The starting design is a 122-residue nanobody modelled against a DUF4160 domain-containing protein from Gemmatimonadota. All structures and outcomes here are computed, and none has been confirmed by experiment.

Target sequence: MVKVQDEGAFRVYVYSPPREHQPPHVHVECTRGGEVLIRLSDQDSPPSLWQNHHMNAPDAREALRIVEKHQLRFLEEWRKLHG

Starting nanobody: EVQLQASGGGFVQPGGSLRLSCAASGSTDSVNAMGWFRQAPGKEREFVSAISIYNGDLSYYADSVKGRFTISRDNSKNTVYLQMNSLRAEDTATYYCAPAGVLGLPDEYDYWGQGTQVTVSS

Computed backbone of the complex, before any changes:
Amino acid sequence: MVKVQDEGAFRVYVYSPPREHQPPHVHVECTRGGEVLIRLSDQDSPPSLWQNHHMNAPDAREALRIVEKHQLRFLEEWRKLHG
Amino acid sequence: EVQLQASGGGFVQPGGSLRLSCAASGSTDSVNAMGWFRQAPGKEREFVSAISIYNGDLSYYADSVKGRFTISRDNSKNTVYLQMNSLRAEDTATYYCAPAGVLGLPDEYDYWGQGTQVTVSS
Repeated sequence: MVKVQDEGAFRVYVYSPPREHQPPHVHVECTRGGEVLIRLSDQDSPPSLWQNHHMNAPDAREALRIVEKHQLRFLEEWRKLHG
Repeated sequence: EVQLQASGGGFVQPGGSLRLSCAASGSTDSVNAMGWFRQAPGKEREFVSAISIYNGDLSYYADSVKGRFTISRDNSKNTVYLQMNSLRAEDTATYYCAPAGVLGLPDEYDYWGQGTQVTVSS
């Protein structure tokens, strides 16, 4: 996995590809606990919460805001790892 | 806490036009990426369109509305509009505005207001 952003209490990662095809996404961990998987944007939809592993609502909203702010760069990092 | 108010719905004939408005009050950070969603009776709420100020003002459209609907915001960034043209009976729904990524958030249901009804004669 590659860490692509540190922002306050949040750390954003792009994971190495699994054998299965997955939509572009990032993992966001919070120092207060929890992890969310956020699907990166494409032409038809904005970034959105894909999975939530024990992150509370305020932190999940902030994680999404961070991804929205950096989405094009994160998508570029995804493509570098996933070809 | 942000309060989002959708308005501008009404009755229109097929092929007609309406413009919906979404006004934000309170904390405004969530209106930097704002979306329109709709729900017809007996169906799940679905994404329609979104606009973001990030990365040079990106706009998103569901396939079903591309070319017919246009999302925009005013210069003050406190109001977002959905211009709906070439309306069809299938566009009949209650329309809601909410943060663009609201679907799936743990507090998703706190963002759904009353919405605004759009009825296209069928």

Residues are numbered sequentially along each chain, without an antibody numbering scheme. The nanobody spans a loop and a helical face of the target. Its framework residues Phe47 and Tyr60, with Ala50 of CDR2 and Ala100 of CDR3, gather around the loop's Pro46. Binder Lys66 forms a salt bridge with target Asp44, although binder Asp63 brings a like charge close by. On the helical face, CDR3 covers Ala57, Ala60 and Arg61, while CDR2 reaches Glu68, Lys69 and Leu72. This design is the first lead.

## Mutant 1: V31S+N55I

As far as binding the target goes, V31S+N55I is predicted to be strongly detrimental. Binder Val31, in CDR1, has no stable contact, while Asn55, in CDR2, rests against target Leu72. Isoleucine might seem a natural partner for leucine, but the mutant cannot be placed reliably, so its contacts offer no explanation.

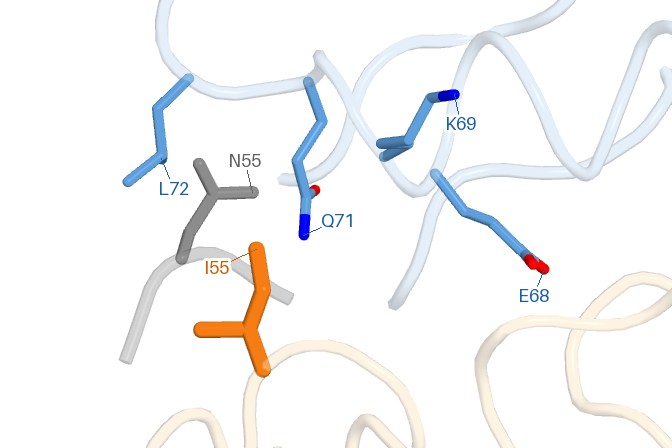
N55I overlaid on the lead's pose near target Glu68, Lys69 and Leu72, with the old side chain gray, the new one orange and target residues blue. Throughout, dashed lines are the polar contacts of just the one model drawn; the text counts only contacts that most of the models share.

## Mutant 2: V31S+N32Y+P106R

Relative to the current lead, V31S+N32Y+P106R makes the predicted interaction weaker. Neither CDR1 position holds the target beforehand, whereas binder Pro106 lies against target Ala57 and Ala60. Trading a compact ring for a long, charged side chain may suit this small nonpolar patch poorly, but no dependable pose emerges to support that inference.

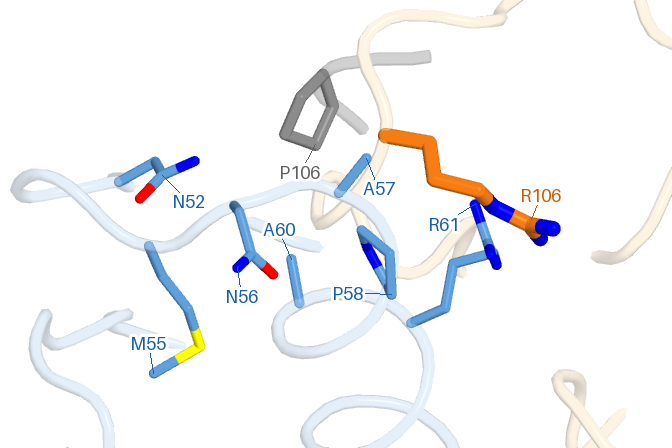
P106R overlaid on the lead's pose near target Ala57, Ala60 and Arg61.

## Mutant 3: Y54Q+N55Y

After Y54Q+N55Y, the binder is expected to hold the target far more loosely than the current lead does. Binder Tyr54 leans on target Glu68 and Lys69, next to where Asn55 meets Leu72. The mutations move the aromatic ring one place along CDR2, altering both contact points at once, and the resulting placement is uncertain.

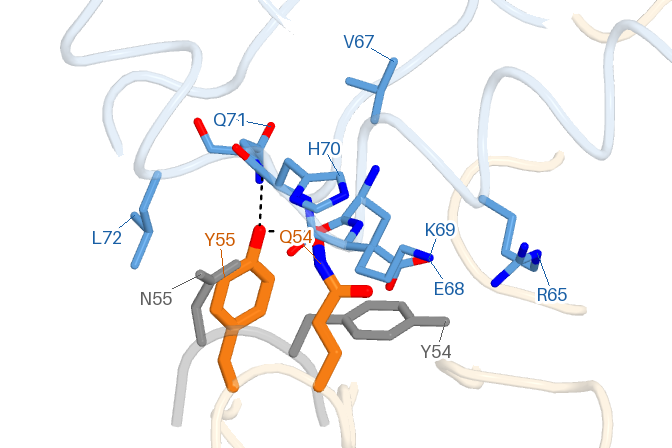
Y54Q+N55Y with target Glu68, Lys69 and Leu72.

## Mutant 4: Y54L+N55I+A100Y

Y54L+N55I+A100Y is computed to be detrimental to binding. Branched hydrocarbons replace the two CDR2 residues facing target Glu68, Lys69 and Leu72, and a large ring replaces the binder's small Ala100 beside target Pro46. Without a trustworthy pose, the loss cannot be traced to either site.

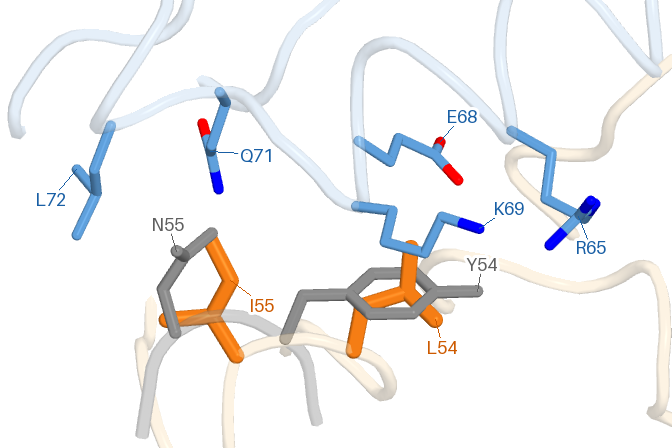
Y54L and N55I overlaid on the lead's pose near target Glu68, Lys69 and Leu72.

## Mutant 5: Y54D+N55I

Y54D+N55I makes the modelled interaction much weaker than the current lead's. Aspartate gives up the broad surface that binder Tyr54 offers target Glu68 and Lys69, and its charge could repel the former or attract the latter. The pose is too uncertain to tell which, or to show what Ile55 does.

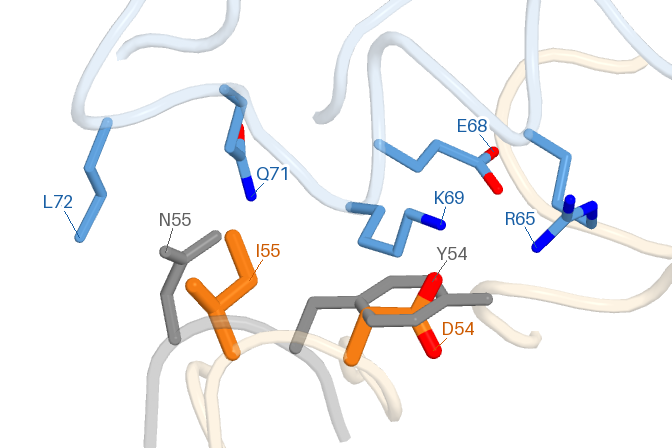
Y54D+N55I overlaid on the lead's pose near target Glu68, Lys69 and Leu72.

## Mutant 6: Y54F+N55I+P106S

With Y54F+N55I+P106S, the predicted hold is far looser than the current lead's. Phenylalanine keeps the binder's ring at 54, dropping only the hydroxyl, while serine removes the proline that meets target Ala57 and Ala60. Again no reliable complex results. Every mutant carrying N55I so far has lost ground, but always in company with other mutations.

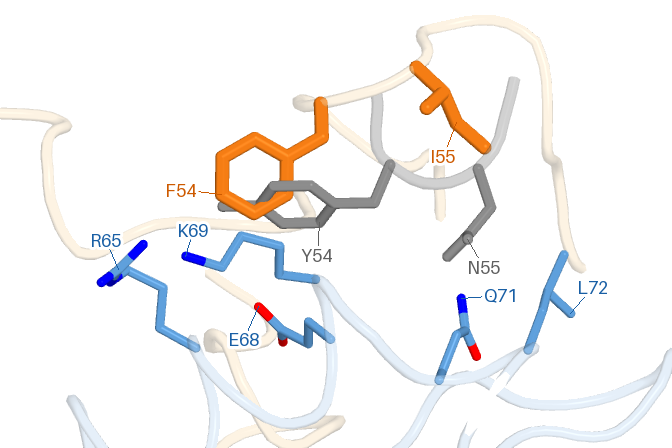
Y54F and N55I overlaid on the lead's pose near target Glu68, Lys69 and Leu72.

## Mutant 7: N32Y+Y54L

For binding the target, N32Y+Y54L is predicted to be beneficial, and it becomes the current lead. Where binder Asn32 had no lasting contact, Tyr32 hydrogen-bonds to the backbone of target Pro47 and lies against Leu64. Tyrosine combines the reach, polar tip and nonpolar face needed to link loop and helix. Binder Leu54 meets target Leu64, Arg65 and Glu68, further back along the helix than Tyr54 sat.

The pose shifts too. Binder Ser52 now hydrogen-bonds to target Glu68, and Asn55 leaves Leu72 to bond with Arg65 and Glu68. Both mutations appeared earlier in losing combinations, so the gain is best credited to the pair.

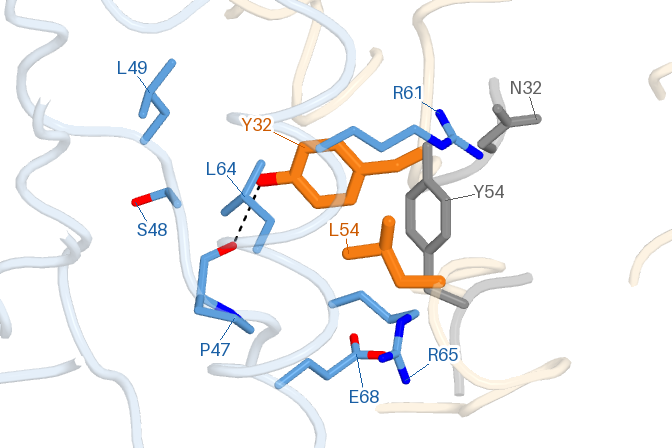
N32Y+Y54L, with the old binder overlaid on the new pose, near target Pro47, Leu64, Arg65 and Glu68.

## Mutant 8: I53L+G101T

Compared with the current lead, I53L+G101T weakens the predicted interaction. Leucine loses the faint contact between binder Ile53 and target Arg61, while Thr101 in CDR3 gains one with target Ser48. Binder Asn55 also loses a hydrogen bond to target Arg65. Threonine may restrict a backbone that glycine left flexible, though its effect is not isolated.

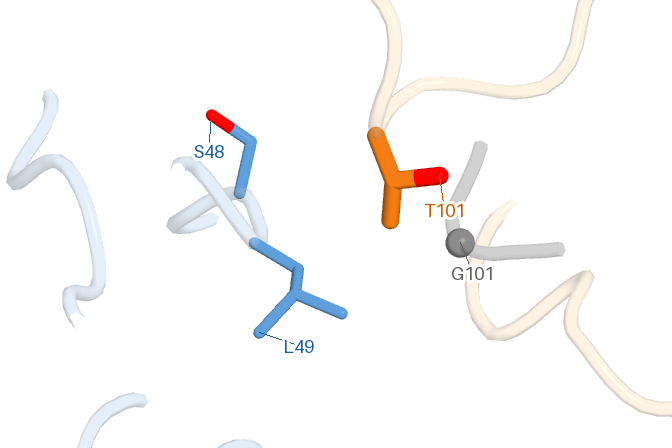
G101T beside target Ser48 and Leu49.

## Mutant 9: S30D+N55I+G56P

After S30D+N55I+G56P, the binder is expected to grip more loosely than the current lead. Binder Asp30 only grazes target Arg61 and Arg65, despite their opposite charge, and Pro56 stays out of contact, as glycine did. Ile55 trades asparagine's hydrogen bonds for a nonpolar contact with target Glu68. The pose shifts, parting binder Leu54 from target Leu64 and binder Leu58 from Glu68, and new contacts from Tyr32 apparently do not compensate.

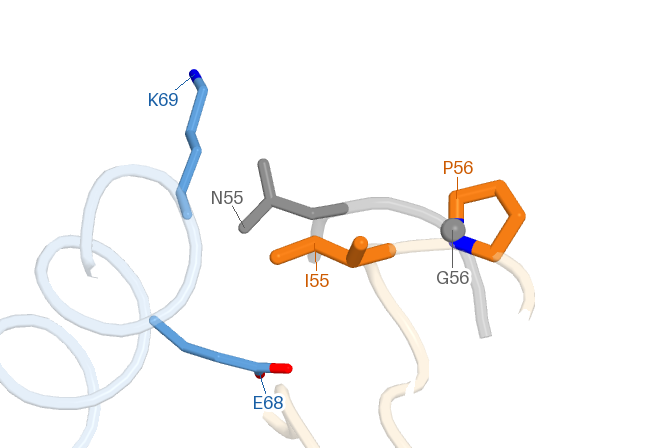
N55I and G56P, with the old binder overlaid on the new pose, near target Glu68 and Lys69.

## Mutant 10: L54R+Y109L

In terms of predicted binding, L54R+Y109L is severely detrimental. Binder Leu54 lies among target Leu64, Arg65 and Glu68, and arginine there would bring positive charge near Arg65, though also near the acidic Glu68. Binder Tyr109 has no stable target contact but could support CDR3. With no credible pose, either mutation may be responsible.

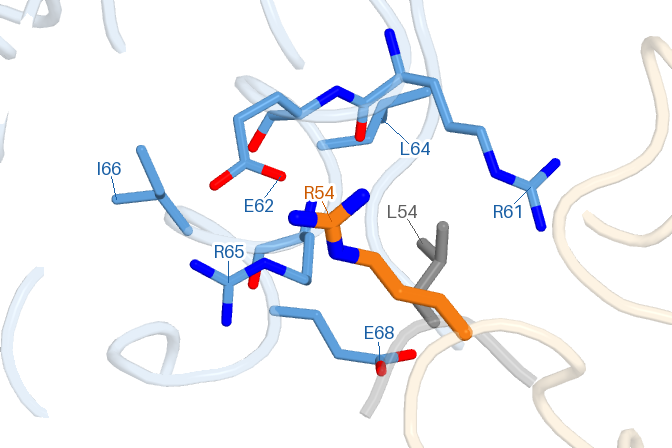
L54R overlaid on the lead's pose near target Arg61, Leu64, Arg65 and Glu68.

## Mutant 11: S30K+A33V

Relative to the current lead, S30K+A33V makes the computed interaction weaker. Both positions gain contacts: binder Lys30 meets target Arg65 and hydrogen-bonds to it through its own backbone, and Val33 reaches target Pro46 and Glu68, where alanine only brushed Pro46. However, the pose moves. Binder Tyr32 and Leu54 both leave target Leu64, and Ser52 loses its bond to Glu68. The local gains seem to cost more than they return.

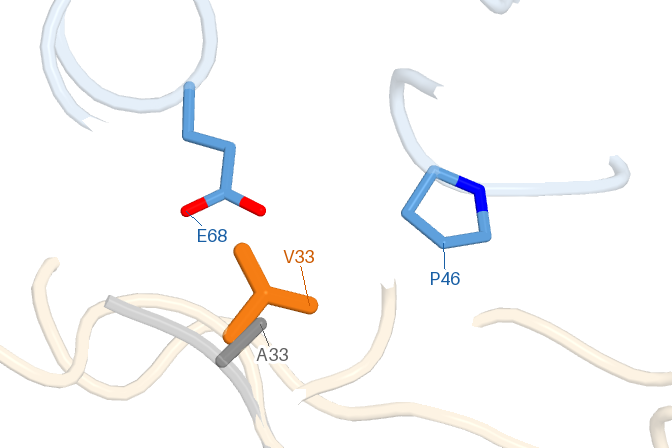
A33V, with the old binder overlaid on the new pose, near target Pro46 and Glu68.

## Mutant 12: L54W+Y109N

With L54W+Y109N, the modelled hold is much looser than the current lead's. Tryptophan may be too bulky for the place binder Leu54 occupies against target Leu64, Arg65 and Glu68. Yet no pose can be trusted, and binder Tyr109 changes here too, as in mutant 10, so the two positions remain confounded.

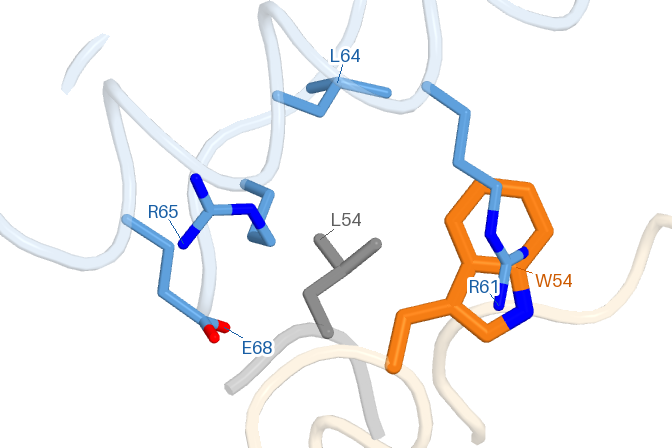
L54W overlaid on the lead's pose near target Leu64, Arg65 and Glu68.

## Mutant 13: N55I+A100Y

As far as binding goes, N55I+A100Y is predicted to be beneficial, and both mutations pass into the current lead. Binder Ile55 gives up asparagine's hydrogen bonds to target Arg65 and Glu68 and settles against Glu68 and Lys69, whose hydrocarbon stems can accept a nonpolar neighbour. Binder Tyr100 reaches target Pro46 and Ser48, where Ala100 no longer had a steady contact, and framework Phe47 moves from target Asp44 back to Pro46.

Aromatic rings often pair well with proline, which may contribute. This design differs from mutant 4 only by N32Y, suggesting that Tyr32 is what lets the combination work.

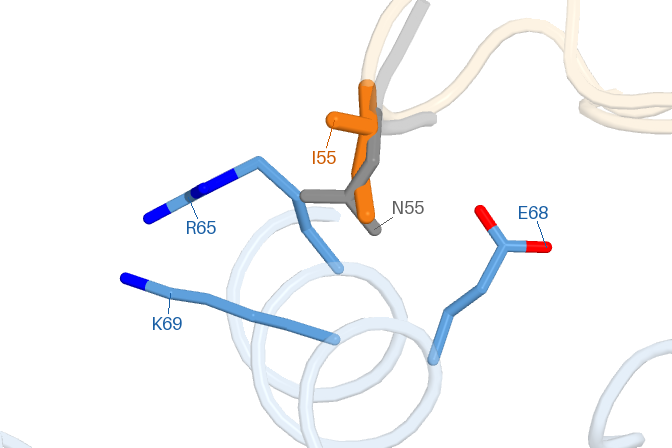
N55I beside target Arg65, Glu68 and Lys69.

## Mutant 14: A33M+I53F

Against the current lead, A33M+I53F makes the predicted interaction far weaker. Binder Met33 makes fuller contact with target Pro46, while Phe53 loses isoleucine's slight touch on Arg61. Binder Tyr32 loses its hydrogen bond to target Pro47, Leu54 leaves Glu68, and Val102 leaves Arg61. As in mutant 11, a larger residue at 33 accompanies lost contacts nearby, hinting at limited room.

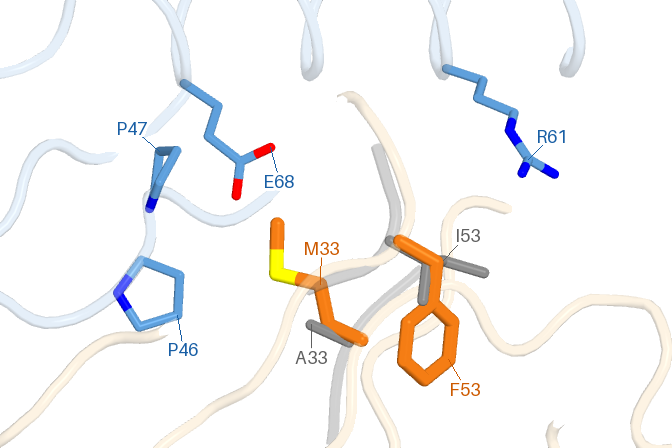
A33M+I53F with target Pro46, Pro47, Arg61 and Glu68.

## Mutant 15: Y32L+A33I+V102K

After Y32L+A33I+V102K, the binder is expected to hold on far more loosely than the current lead. Leucine lacks the hydroxyl with which binder Tyr32 can bond to target Pro47, and position 33 grows again. Lysine puts a positive charge where binder Val102 nestles among target Ala57, Arg61 and Leu64. Each is a plausible liability, but the mutant has no dependable placement.

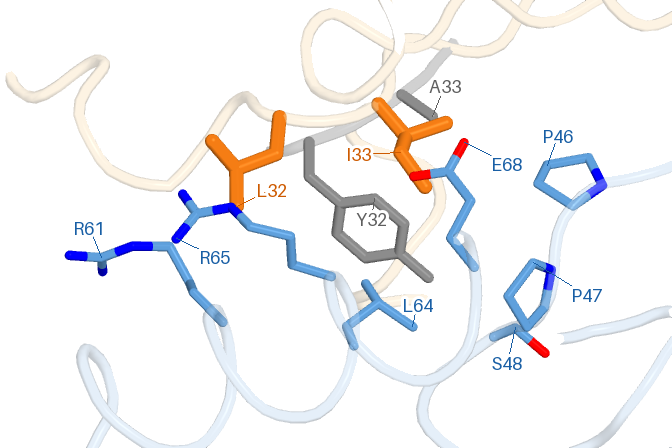
Y32L and A33I with target Pro46, Pro47, Leu64 and Glu68.

## Mutant 16: V31S+I53L+G56P

V31S+I53L+G56P is computed to benefit binding and becomes the current lead. Binder Val31 only skimmed target Arg61, whereas Ser31 hydrogen-bonds to it through the backbone. Leu53 loses isoleucine's marginal contact with Arg61, and Pro56 makes none, so any effect of theirs is probably on loop shape.

Elsewhere, binder Tyr61 gains a backbone-to-backbone hydrogen bond with target Asp44, and binder Asp63 no longer sits near that like charge. Binder Tyr32 adds contact with target Pro47 and Ile55 with Arg65, while Leu54 leaves Leu64 and Glu68. All three mutations have featured in losing mutants, and none can be credited alone.

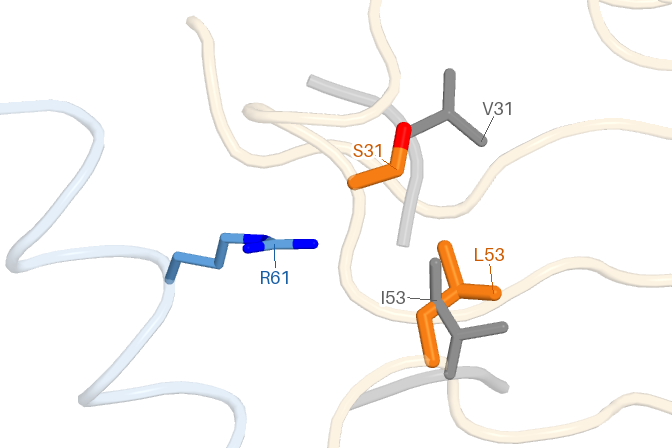
V31S and I53L beside target Arg61.

## Mutant 17: V102M+G104L

Relative to the current lead, V102M+G104L weakens the modelled interaction. Binder Met102 keeps valine's contacts with target Ala60, Arg61 and Leu64 but exchanges Ala57 for Leu49. Leu104 loses glycine's light contact with target Leu49. These modest changes do not clearly explain the decline, though CDR3 may need compact residues here.

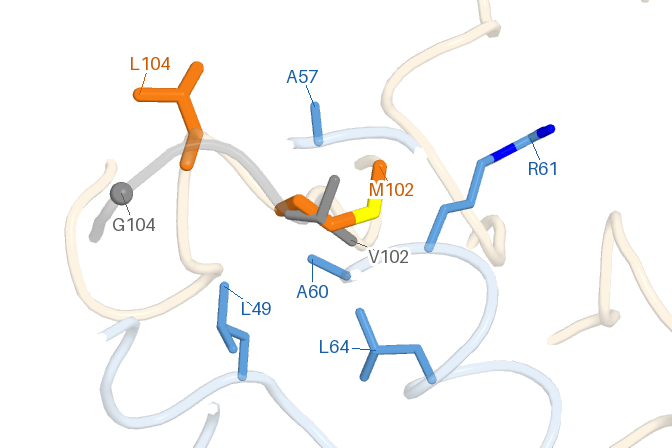
V102M+G104L with target Leu49, Ala57, Ala60, Arg61 and Leu64.

## Mutant 18: Y32A+L54Y

With Y32A+L54Y, the predicted hold is far looser than the current lead's. Alanine removes the binder ring that bonds to target Pro47 and touches Leu64 and Glu68. Tyrosine returns to position 54, where leucine now sits against target Arg61 and Arg65. The complex cannot be placed reliably, consistent with the importance of the pair introduced in mutant 7.

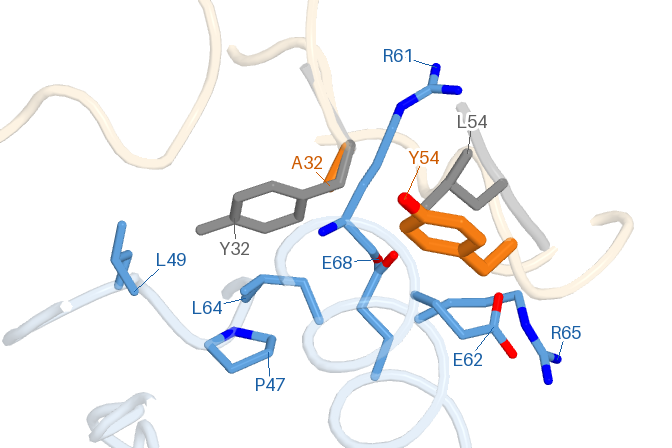
Y32A+L54Y overlaid on the lead's pose near target Pro47, Arg61, Leu64, Arg65 and Glu68.

## What the predictions favor

The best design is mutant 16, carrying V31S+N32Y+I53L+Y54L+N55I+G56P+A100Y. Its interface is modelled with confidence, and its predicted binding is far better than the starting design's.

Final nanobody: EVQLQASGGGFVQPGGSLRLSCAASGSTDSSYAMGWFRQAPGKEREFVSAISLLIPDLSYYADSVKGRFTISRDNSKNTVYLQMNSLRAEDTATYYCAPYGVLGLPDEYDYWGQGTQVTVSS

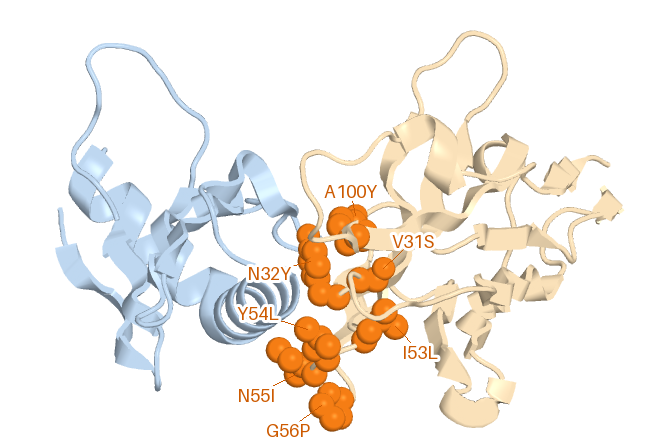
The final complex, with the target pale blue, the binder pale orange and side chains that differ from the start as orange spheres.

The predictions favor a binder that ties the target's Asp44 to Pro47 loop to its helical face. Tyrosine at binder position 32 has the best support, bonding to the Pro47 backbone while touching Leu64 and Glu68. Aromatic residues at binder 47, 60 and 100 surround target Pro46, and target Asp44 takes a salt bridge from Lys66 and backbone hydrogen bonds from Tyr61.

On the helical face, the favored side chains are moderate in size and nonpolar: binder Leu54 and Ile55 along the stems of target Arg61, Arg65, Glu68 and Lys69, and Val102 among Ala57, Ala60, Arg61 and Leu64. Polar partners complete the fit, with binder Ser52 and Tyr60 bonding to target Glu68, and the CDR1 backbone at 28, 29 and 31 bonding to Arg61.

The changes to avoid, all seen only in combinations, are removing the binder's ring at 32, enlarging Ala33, putting charged or aromatic residues in place of Leu54, and adding bulk or charge at 101, 102 or 104. Above all, the predictions favor added contacts only when the bridge between loop and helix is preserved.